# Nanobody substitutions against a thioester reductase domain

The target was a thioester reductase (TE) domain-containing protein from Actinomycetota.

Target sequence: MIAEALAGKRVAVTGATGFLGTALVERLLRSVPDCELVLLVRPGRRASAADRARREIFRNDCFDRLRSEVGDRFDAEVERRVRVVAGDVAVDGLGLGDEDRPLFASADVVVHSGGRELRLARRHRSRGQSPRSGAGGRPAS

Starting nanobody, numbered sequentially like the target: QVQLQESGGGLVQPGGSLRLSCAASGSISSFLAIGWYRQPPGKQREWVATIISNGYTNYADSVKGRFAISRDNAKNTVYLQMNDLKPEDTAVYYCNAQRAFGASWGQGTQVTVSS

The predicted pose of the binder on its target:
């Protein structure tokens, strides 16, 4: 199932502040062992991407179940598995700053949760970054 | 909770080299991204380089080809090798470990490039 395919993977999610995206983030954290999430969040006028993620994703009521299951470890679990990067799907290169591009590019899977749909794209390793030997680089976007 | 300490700064002539170190109190293998930033005198802090957990790197255009970021997980240390230093590289250099909702920052180390 999708949970088995994503176990231990790094998953980039766009549209994470949307209805489906927020639910997906909660479900991945609750149901997919050790997956790591890179969340692309558009900054607001007065709020960083990180501030928006904290307020609009991780304070959403859909997280009540995960909070009850992990108790006071919730913040530690999020700290272990989640990274928020600033960007915008409407901008070339997703609006990623060069400081964040390596992390986003390292994702094994990208889930696009823009609008009313989810799209899944597997990352292909870039030339010269093949994992053949277990050394070398990771896939580029 | 994680503490970062930079070292290796100093005074160097143009064209010279320095190697900065960023020692972490916790395991750096648990951080997805670690980077270097710098703050030149009277200017805002600017990004220099990033290394992620799988070794992939990226650099600001102003330092490409002159600076190299690396890490040693066994020593819990990230390095910035700075070659062909120029006066405009004069700054306080900070290392930074990305967190879920922000970053942990070190205290900084001064690099001064002056003839």
């Amino acid at each position: 199932m999708i949970a088995e395919a994503l176990a231990g993977k790094r998953v980039a999610v766009t549209g994470a502040t949307g209805f489906l995206g927020t639910a997906l983030v909660e479900r991945l954290l609750r149901s997919v062992p050790d997956c790591e999430l890179v969340l692309l969040v558009r900054p607001g006028r007065r709020a960083s991407a990180a501030d928006r993620a904290r307020r609009e994703i991780f304070r959403n009521d859909c997280f009540d179940r995960l909070r009850s299951e992990v108790g006071d470890r919730f913040d530690a679990e999020v700290e272990r598995r989640v990274r928020v990067v600033a960007g915008d799907v409407a901008v070339d290169g997703l609006g990623l700053g060069d400081e964040d591009r390596p992390l986003f590019a390292s994702a094994d899977v990208v889930v696009h949760s823009g609008g009313r749909e989810l799209r899944l794209a597997r990352r292909h390793r870039s030339r010269g970054q093949s994992p053949r030997s277990g050394a070398g680089g990771r896939p580029a976007s | 909770q994680v503490q970062l300490q930079e070292s290796g700064g100093g005074l160097v002539q143009p064209g010279g080299s320095l190697r900065l170190s960023c020692a972490a109190s916790g395991s750096i293998s648990s951080f997805l991204a670690i980077g270097w930033y710098r703050q030149p005198p009277g200017k805002q802090r600017e990004w220099v380089a990033t290394i992620i957990s799988n070794g992939y790197t990226n650099y600001a255009d102003s330092v490409k080809g002159r600076f190299a970021i690396s890490r040693d997980n066994a020593k819990n240390t990230v390095y910035l090798q700075m070659n062909d230093l120029k006066p405009e590289d004069t700054a306080v250099y900070y290392c930074n470990a990305q967190r879920a909702f922000g970053a942990s920052w070190g205290q900084g180390t001064q690099v001064t490039v002056s003839s």

All structures and effects on binding were computed, not measured.

## 1. Ile52Phe

Computed against the starting design, Ile52Phe was strongly negative for binding. In CDR2, Ile52 had rested against target Pro102 and Leu103. The mutant gave no reliable pose, so contacts could not explain the result, and the starting design remained the parent.

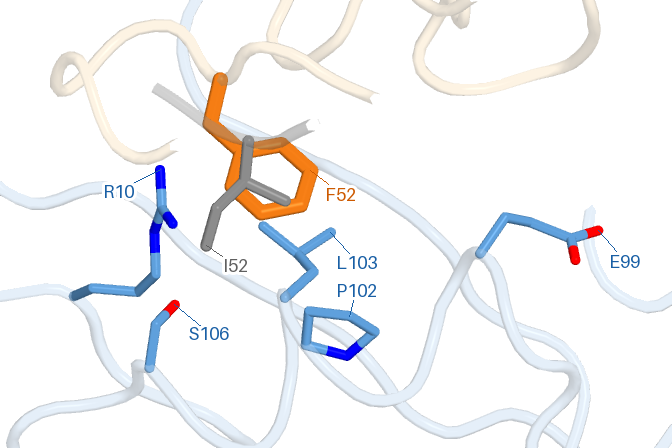
Ile52Phe near target Arg10, Pro102 and Leu103, with the old side chain gray, the new one orange and target residues blue. In every panel, a dashed line is a polar contact in that particular model; the discussion ignores those that don't recur across predictions.

## 2. Tyr56Trp

Binding was evaluated for Tyr56Trp, which hurt the prediction badly. Tyr56 of CDR2 had lain against target Pro102. The bulkier indole may have fitted poorly, but no dependable pose emerged to confirm this. The parent was kept.

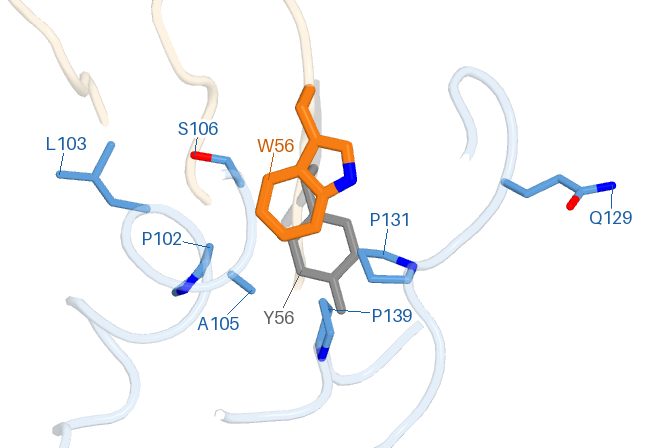
Tyr56Trp near target Pro102, Leu103 and Ser106.

## 3. Leu32Phe

When Leu32Phe was introduced, the predicted binding was tighter. In CDR1, Leu32 had touched target Glu36, Arg83 and Leu103. Phe32 kept these and added Val38, Arg80, Arg81 and Val82, suggesting that the broader ring better covered the valines and the aliphatic stems of the charged residues.

The pose shifted, bringing framework Tyr37 and Trp47 against target Glu99 and Pro102, respectively, while binder Ser53 lost its hydrogen bond to target Arg10. This mutant became the parent.

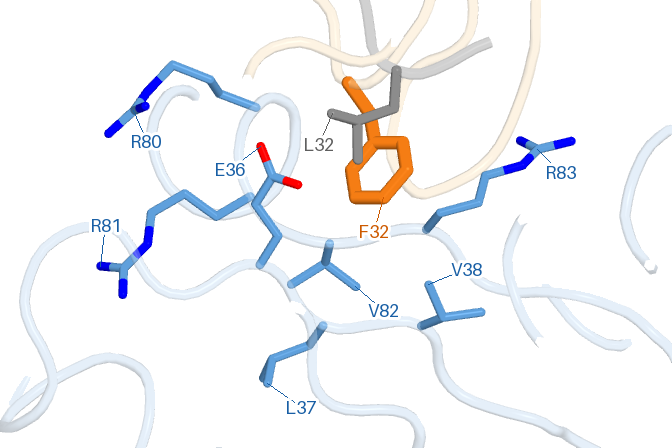
Leu32Phe among target Glu36, Val38 and Arg80 through Arg83.

## 4. Ser53Glu/Arg99Tyr

With Ser53Glu/Arg99Tyr, the binder was predicted to rank far below the parent. Ser53 in CDR2 had hydrogen-bonded to target Glu36, while Arg99 in CDR3 had touched target Glu79 and bonded through its backbone to Arg83. A carboxylate beside Glu36 might have been repelled, but the pose was uncertain and neither substitution was isolated. Both were dropped.

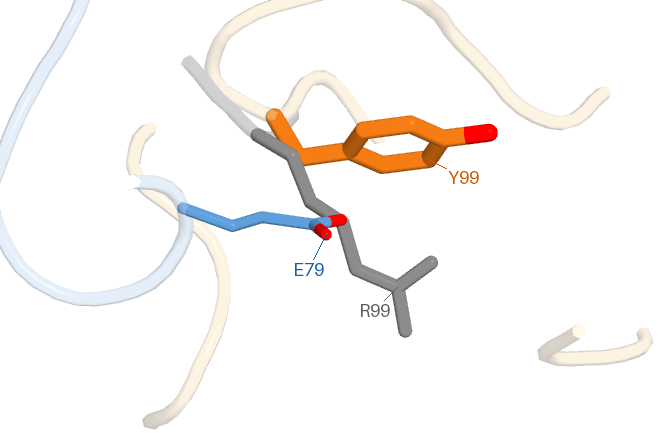
Arg99Tyr beside target Glu79.

## 5. Phe32Gln

Phe32Gln was scored, and the verdict was a predicted loss. In a shifted pose, Gln32 hydrogen-bonded to target Arg10 and the Arg81 backbone, but gave up the ring's contacts with Val38, Val82 and Leu103. Polar bonds apparently could not replace that nonpolar coverage, and Phe32 stayed.

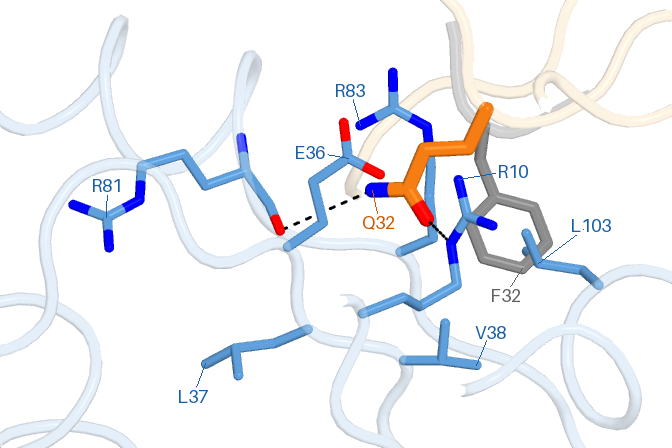
Phe32Gln near target Arg10, Glu36 and Arg83, with the old binder laid onto the new pose.

## 6. Ile52Phe

Computed against the parent carrying Phe32, Ile52Phe was strongly positive for binding. Ile52 had been touching only target Leu103, whereas Phe52 spanned Arg10, Glu36, Leu103 and Ser106. Binder Ser53 also gained hydrogen bonds with target Glu36 and Arg80.

The same substitution had fared badly in the first mutant, so the shift caused by Phe32 had probably opened a site for the ring. This mutant became the parent.

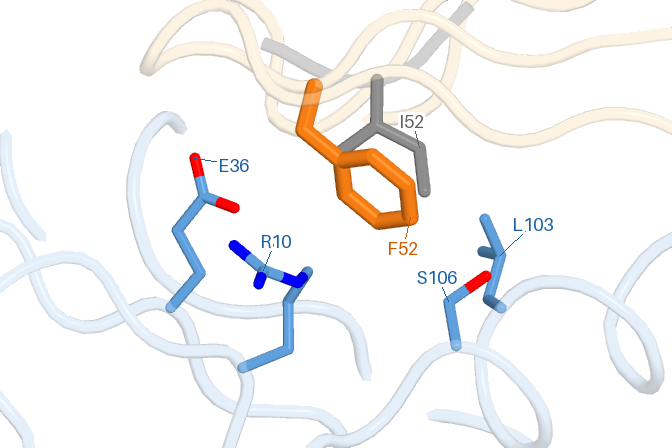
Ile52Phe among target Arg10, Glu36, Leu103 and Ser106.

## 7. Phe52Leu/Gly102Asn

Binding was evaluated for Phe52Leu/Gly102Asn, which sharply lowered the predicted affinity. Leu52 reached only target Arg10, losing Glu36, Leu103 and Ser106. In CDR3, Asn102 kept glycine's backbone hydrogen bond to target Arg83. The lost ring was a plausible cause, but the asparagine could also have contributed. Neither was kept.

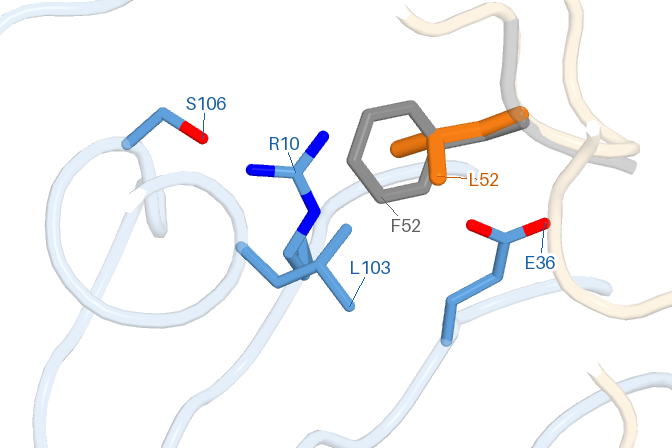
Phe52Leu near target Arg10, Glu36, Leu103 and Ser106.

## 8. Ser30Asp/Tyr56Arg

Introducing Ser30Asp/Tyr56Arg gave looser predicted binding. CDR1 position 30 only grazed target Glu79 and Arg80 with either residue. Tyr56 had leaned on target Arg10; Arg56 formed a salt bridge with target Asp108 but put its positive charge near Arg10. Repulsion may have outweighed the bridge, although the substitutions were not separated. The parent was unchanged.

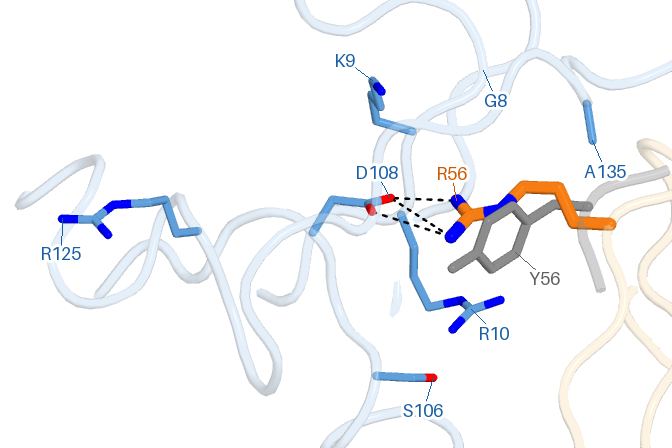
Tyr56Arg near target Arg10 and Asp108.

## 9. Phe101His

With Phe101His, the binder likely ranked below the parent. Phe101 in CDR3 had nestled among target Ala50, Ala53, Arg54, Phe58, Val78, Glu79 and Val84. Histidine hydrogen-bonded to Glu79 but lost Ala53, Val78 and Val84. This largely hydrophobic pocket seemed to prefer the larger, nonpolar ring, which was retained.

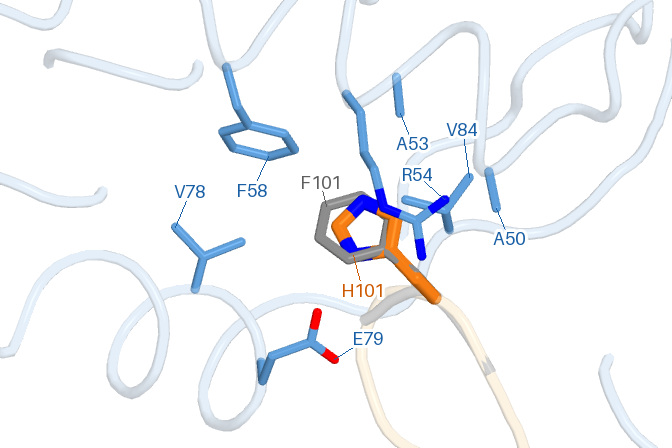
Phe101His among target Arg54, Phe58, Val78 and Glu79.

## 10. Gln98His

Gln98His was scored, and the computed verdict was neutral. At this CDR3 position, histidine preserved the contacts with target Arg83 and Leu103 but lost the hydrogen bond to the Glu99 backbone. That bond appeared to matter little. The parent kept Gln98.

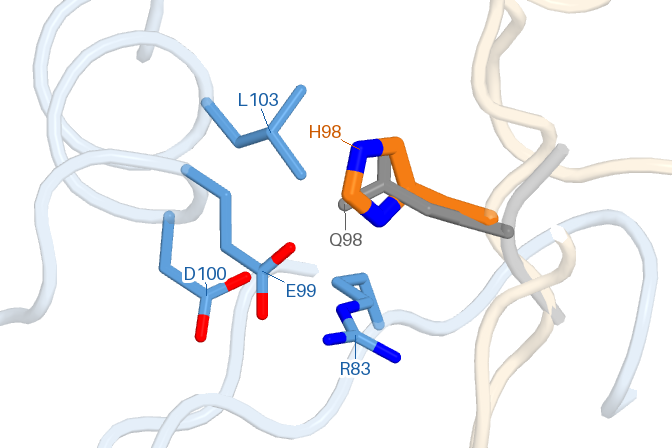
Gln98His near target Arg83, Glu99 and Leu103.

## 11. Tyr56Trp/Asn58Ser

Computed against the parent, Tyr56Trp/Asn58Ser was negative for binding. Residue 56 exchanged target Arg10 for Arg125, and the shorter Ser58 in CDR2 lost asparagine's hydrogen bond to target Ser106. Binder Phe52 also slipped off Ser106. Either substitution might have loosened this edge of the interface, and both were discarded.

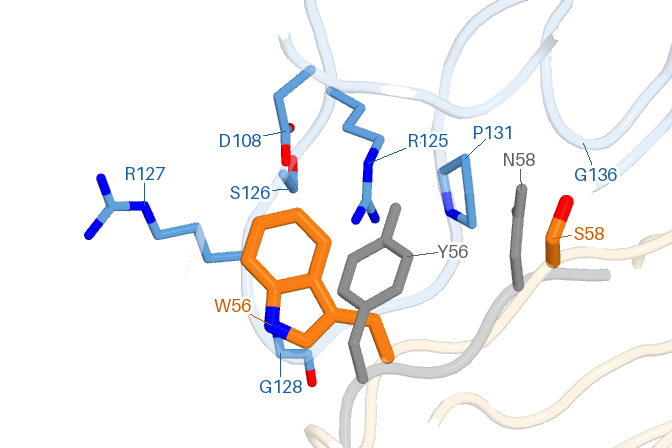
Tyr56Trp/Asn58Ser near target Asp108 and Arg125.

## 12. Ser53Arg

Binding was evaluated for Ser53Arg, which weakened it in the model. Ser53 had hydrogen-bonded to target Glu36 and the Arg80 backbone. Arginine made a salt bridge with Glu36 but lay against the like-charged Arg80, and binder Phe52, Tyr56 and Asn58 each lost a contact. A small neutral residue probably fitted better between these opposite charges, and Ser53 stayed.

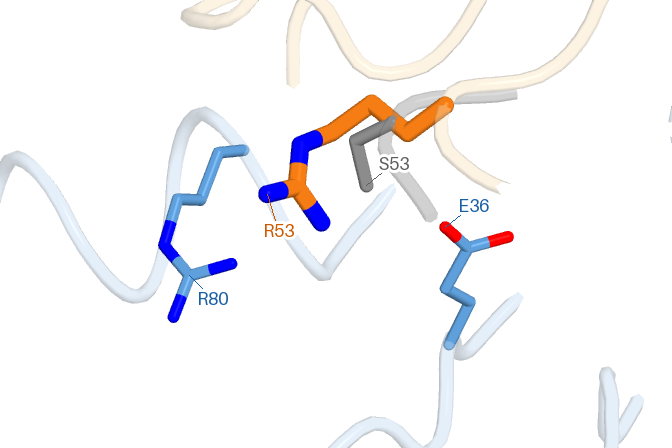
Ser53Arg beside target Glu36 and Arg80.

## 13. Tyr56Asn

Once Tyr56Asn was introduced, the expected binding was looser. Asparagine made no lasting target contact where tyrosine had covered target Arg10, and binder Phe52 and Ser53 lost contacts too. Tyrosine's ring may have suited the arginine while also bracing CDR2. It was retained.

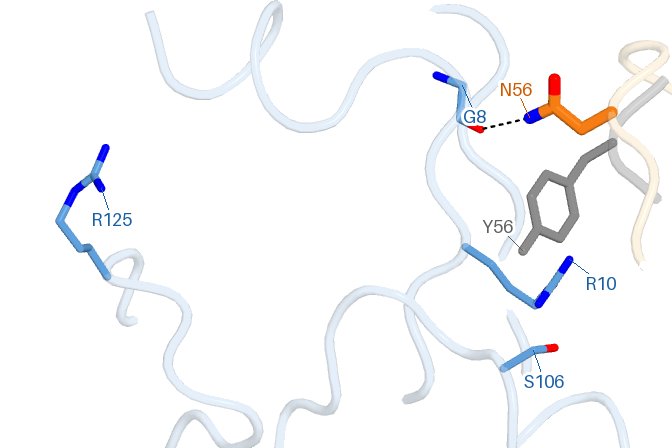
Tyr56Asn near target Arg10 and Ser106.

## 14. Gly102Trp

With Gly102Trp, the binder's predicted rank fell far below the parent's. The backbone hydrogen bond to target Arg83 survived, but the indole added no contact. Elsewhere, binder Phe32 lost target Arg80, and Phe52 lost Glu36 and Ser106. Bulk in CDR3 may have disturbed the seating of the other loops. The mutant was dropped.

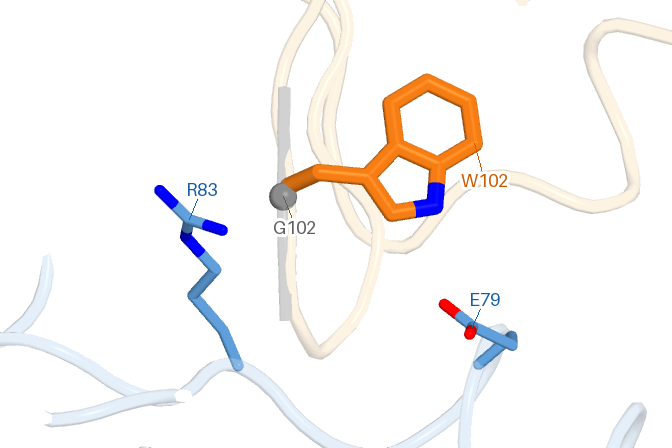
Gly102Trp near target Glu79 and Arg83.

## 15. Gly102Lys

Gly102Lys was scored, and the verdict was a modelled loss. Lys102 only brushed target Arg83, without glycine's backbone hydrogen bond, and binder Phe32 and Phe52 again shed contacts. Together with the tryptophan result, this suggested that the position needed glycine's small size or backbone freedom. Gly102 stayed.

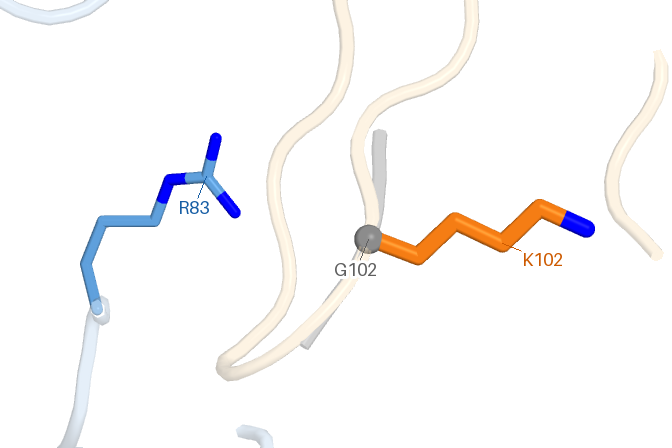
Gly102Lys beside target Arg83.

## 16. Arg99Gly/Ala103Ser

Computed against the parent, Arg99Gly/Ala103Ser was positive for binding. In CDR3, Gly99 gave up arginine's contact with target Glu79 but kept the backbone hydrogen bond to Arg83. Ala103 had scarcely reached target Arg83, whereas Ser103 hydrogen-bonded to target Glu99. Framework Arg45 also gained a salt bridge with target Asp98.

Added flexibility, the new hydroxyl or both may have helped the loop settle. This mutant became the parent.

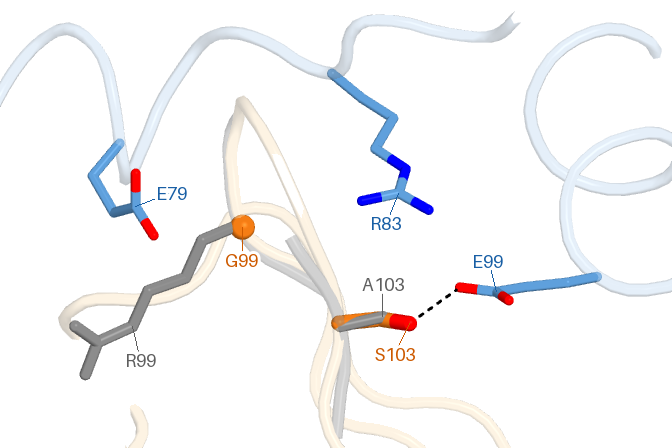
Arg99Gly/Ala103Ser near target Glu79, Arg83 and Glu99.

## 17. Asn58Leu/Asn96Arg

Binding was evaluated for Asn58Leu/Asn96Arg, which greatly reduced the predicted affinity. Leu58 traded the hydrogen bond to target Ser106 for nonpolar contact with Pro102 and Ser106. In CDR3, Asn96 had touched target Glu99, whereas Arg96 approached the like-charged Arg83.

The pose shifted, and binder Arg45 lost its salt bridge. Repulsion or the missing hydrogen bond could have been responsible, and neither substitution was kept.

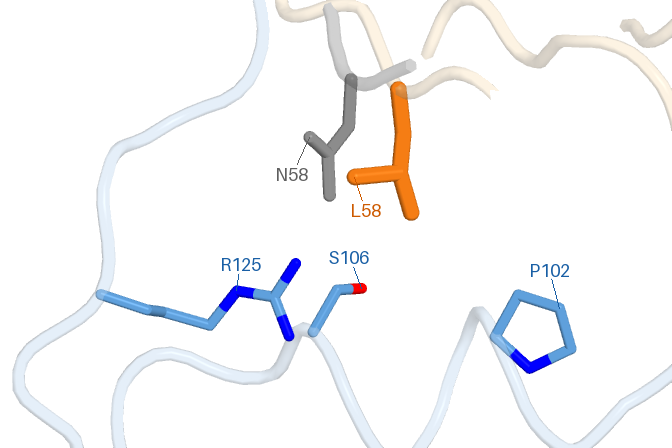
Asn58Leu near target Pro102, Ser106 and Arg125.

## 18. Phe31Val

When Phe31Val was introduced, predicted binding held steady. Either side chain at this CDR1 position only skimmed target Glu79 and Arg80, so the ring probably contributed little. The parent kept Phe31.

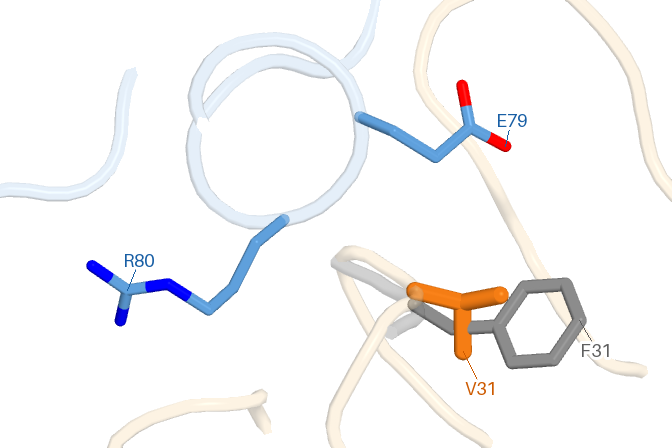
Phe31Val near target Glu79 and Arg80.

## The final design and the target's preferences

The best design carried Leu32Phe/Ile52Phe/Arg99Gly/Ala103Ser. It had a confidently modelled interface and was predicted to bind far better than the starting nanobody.

Final sequence: QVQLQESGGGLVQPGGSLRLSCAASGSISSFFAIGWYRQPPGKQREWVATIFSNGYTNYADSVKGRFAISRDNAKNTVYLQMNDLKPEDTAVYYCNAQGAFGSSWGQGTQVTVSS

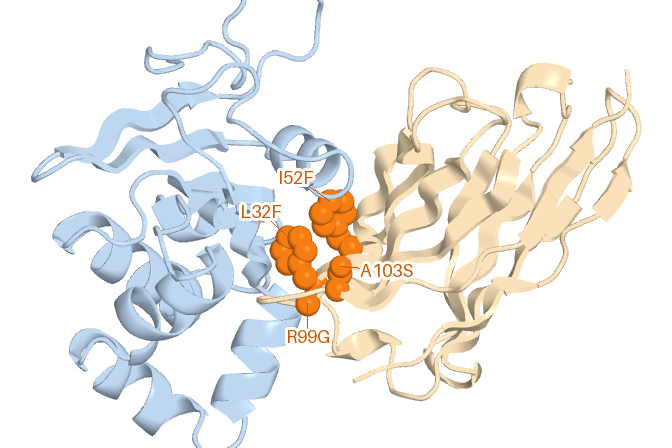
The final complex, with the target pale blue, the binder pale orange and side chains that differ from the start as orange spheres.

The predictions favored phenylalanine at three binder positions. Phe32 covered the target surface around Glu36, Val38 and Arg80 through Arg83. Phe52 spanned target Arg10 to Leu103, but helped only with Phe32 present. Phe101 occupied the pocket lined by target Phe58, Val78 and Val84.

Around these, the models favored small, polar Ser53 beside target Glu36, aromatic Tyr56 against target Arg10 and, less certainly, Asn58 bonding to target Ser106. In CDR3 they favored Gly102 and the Gly99/Ser103 pair, with the loop's backbone hydrogen-bonded to the target strand from Val82 to Val84. Binder positions 31 and 98 tolerated the substitutions tried.

The predictions disfavored polar replacements for Phe32 or Phe101 and bulky side chains at binder position 102. Mutants that placed arginine near target Arg10, Arg80 or Arg83 also fared worse, even when it formed a salt bridge.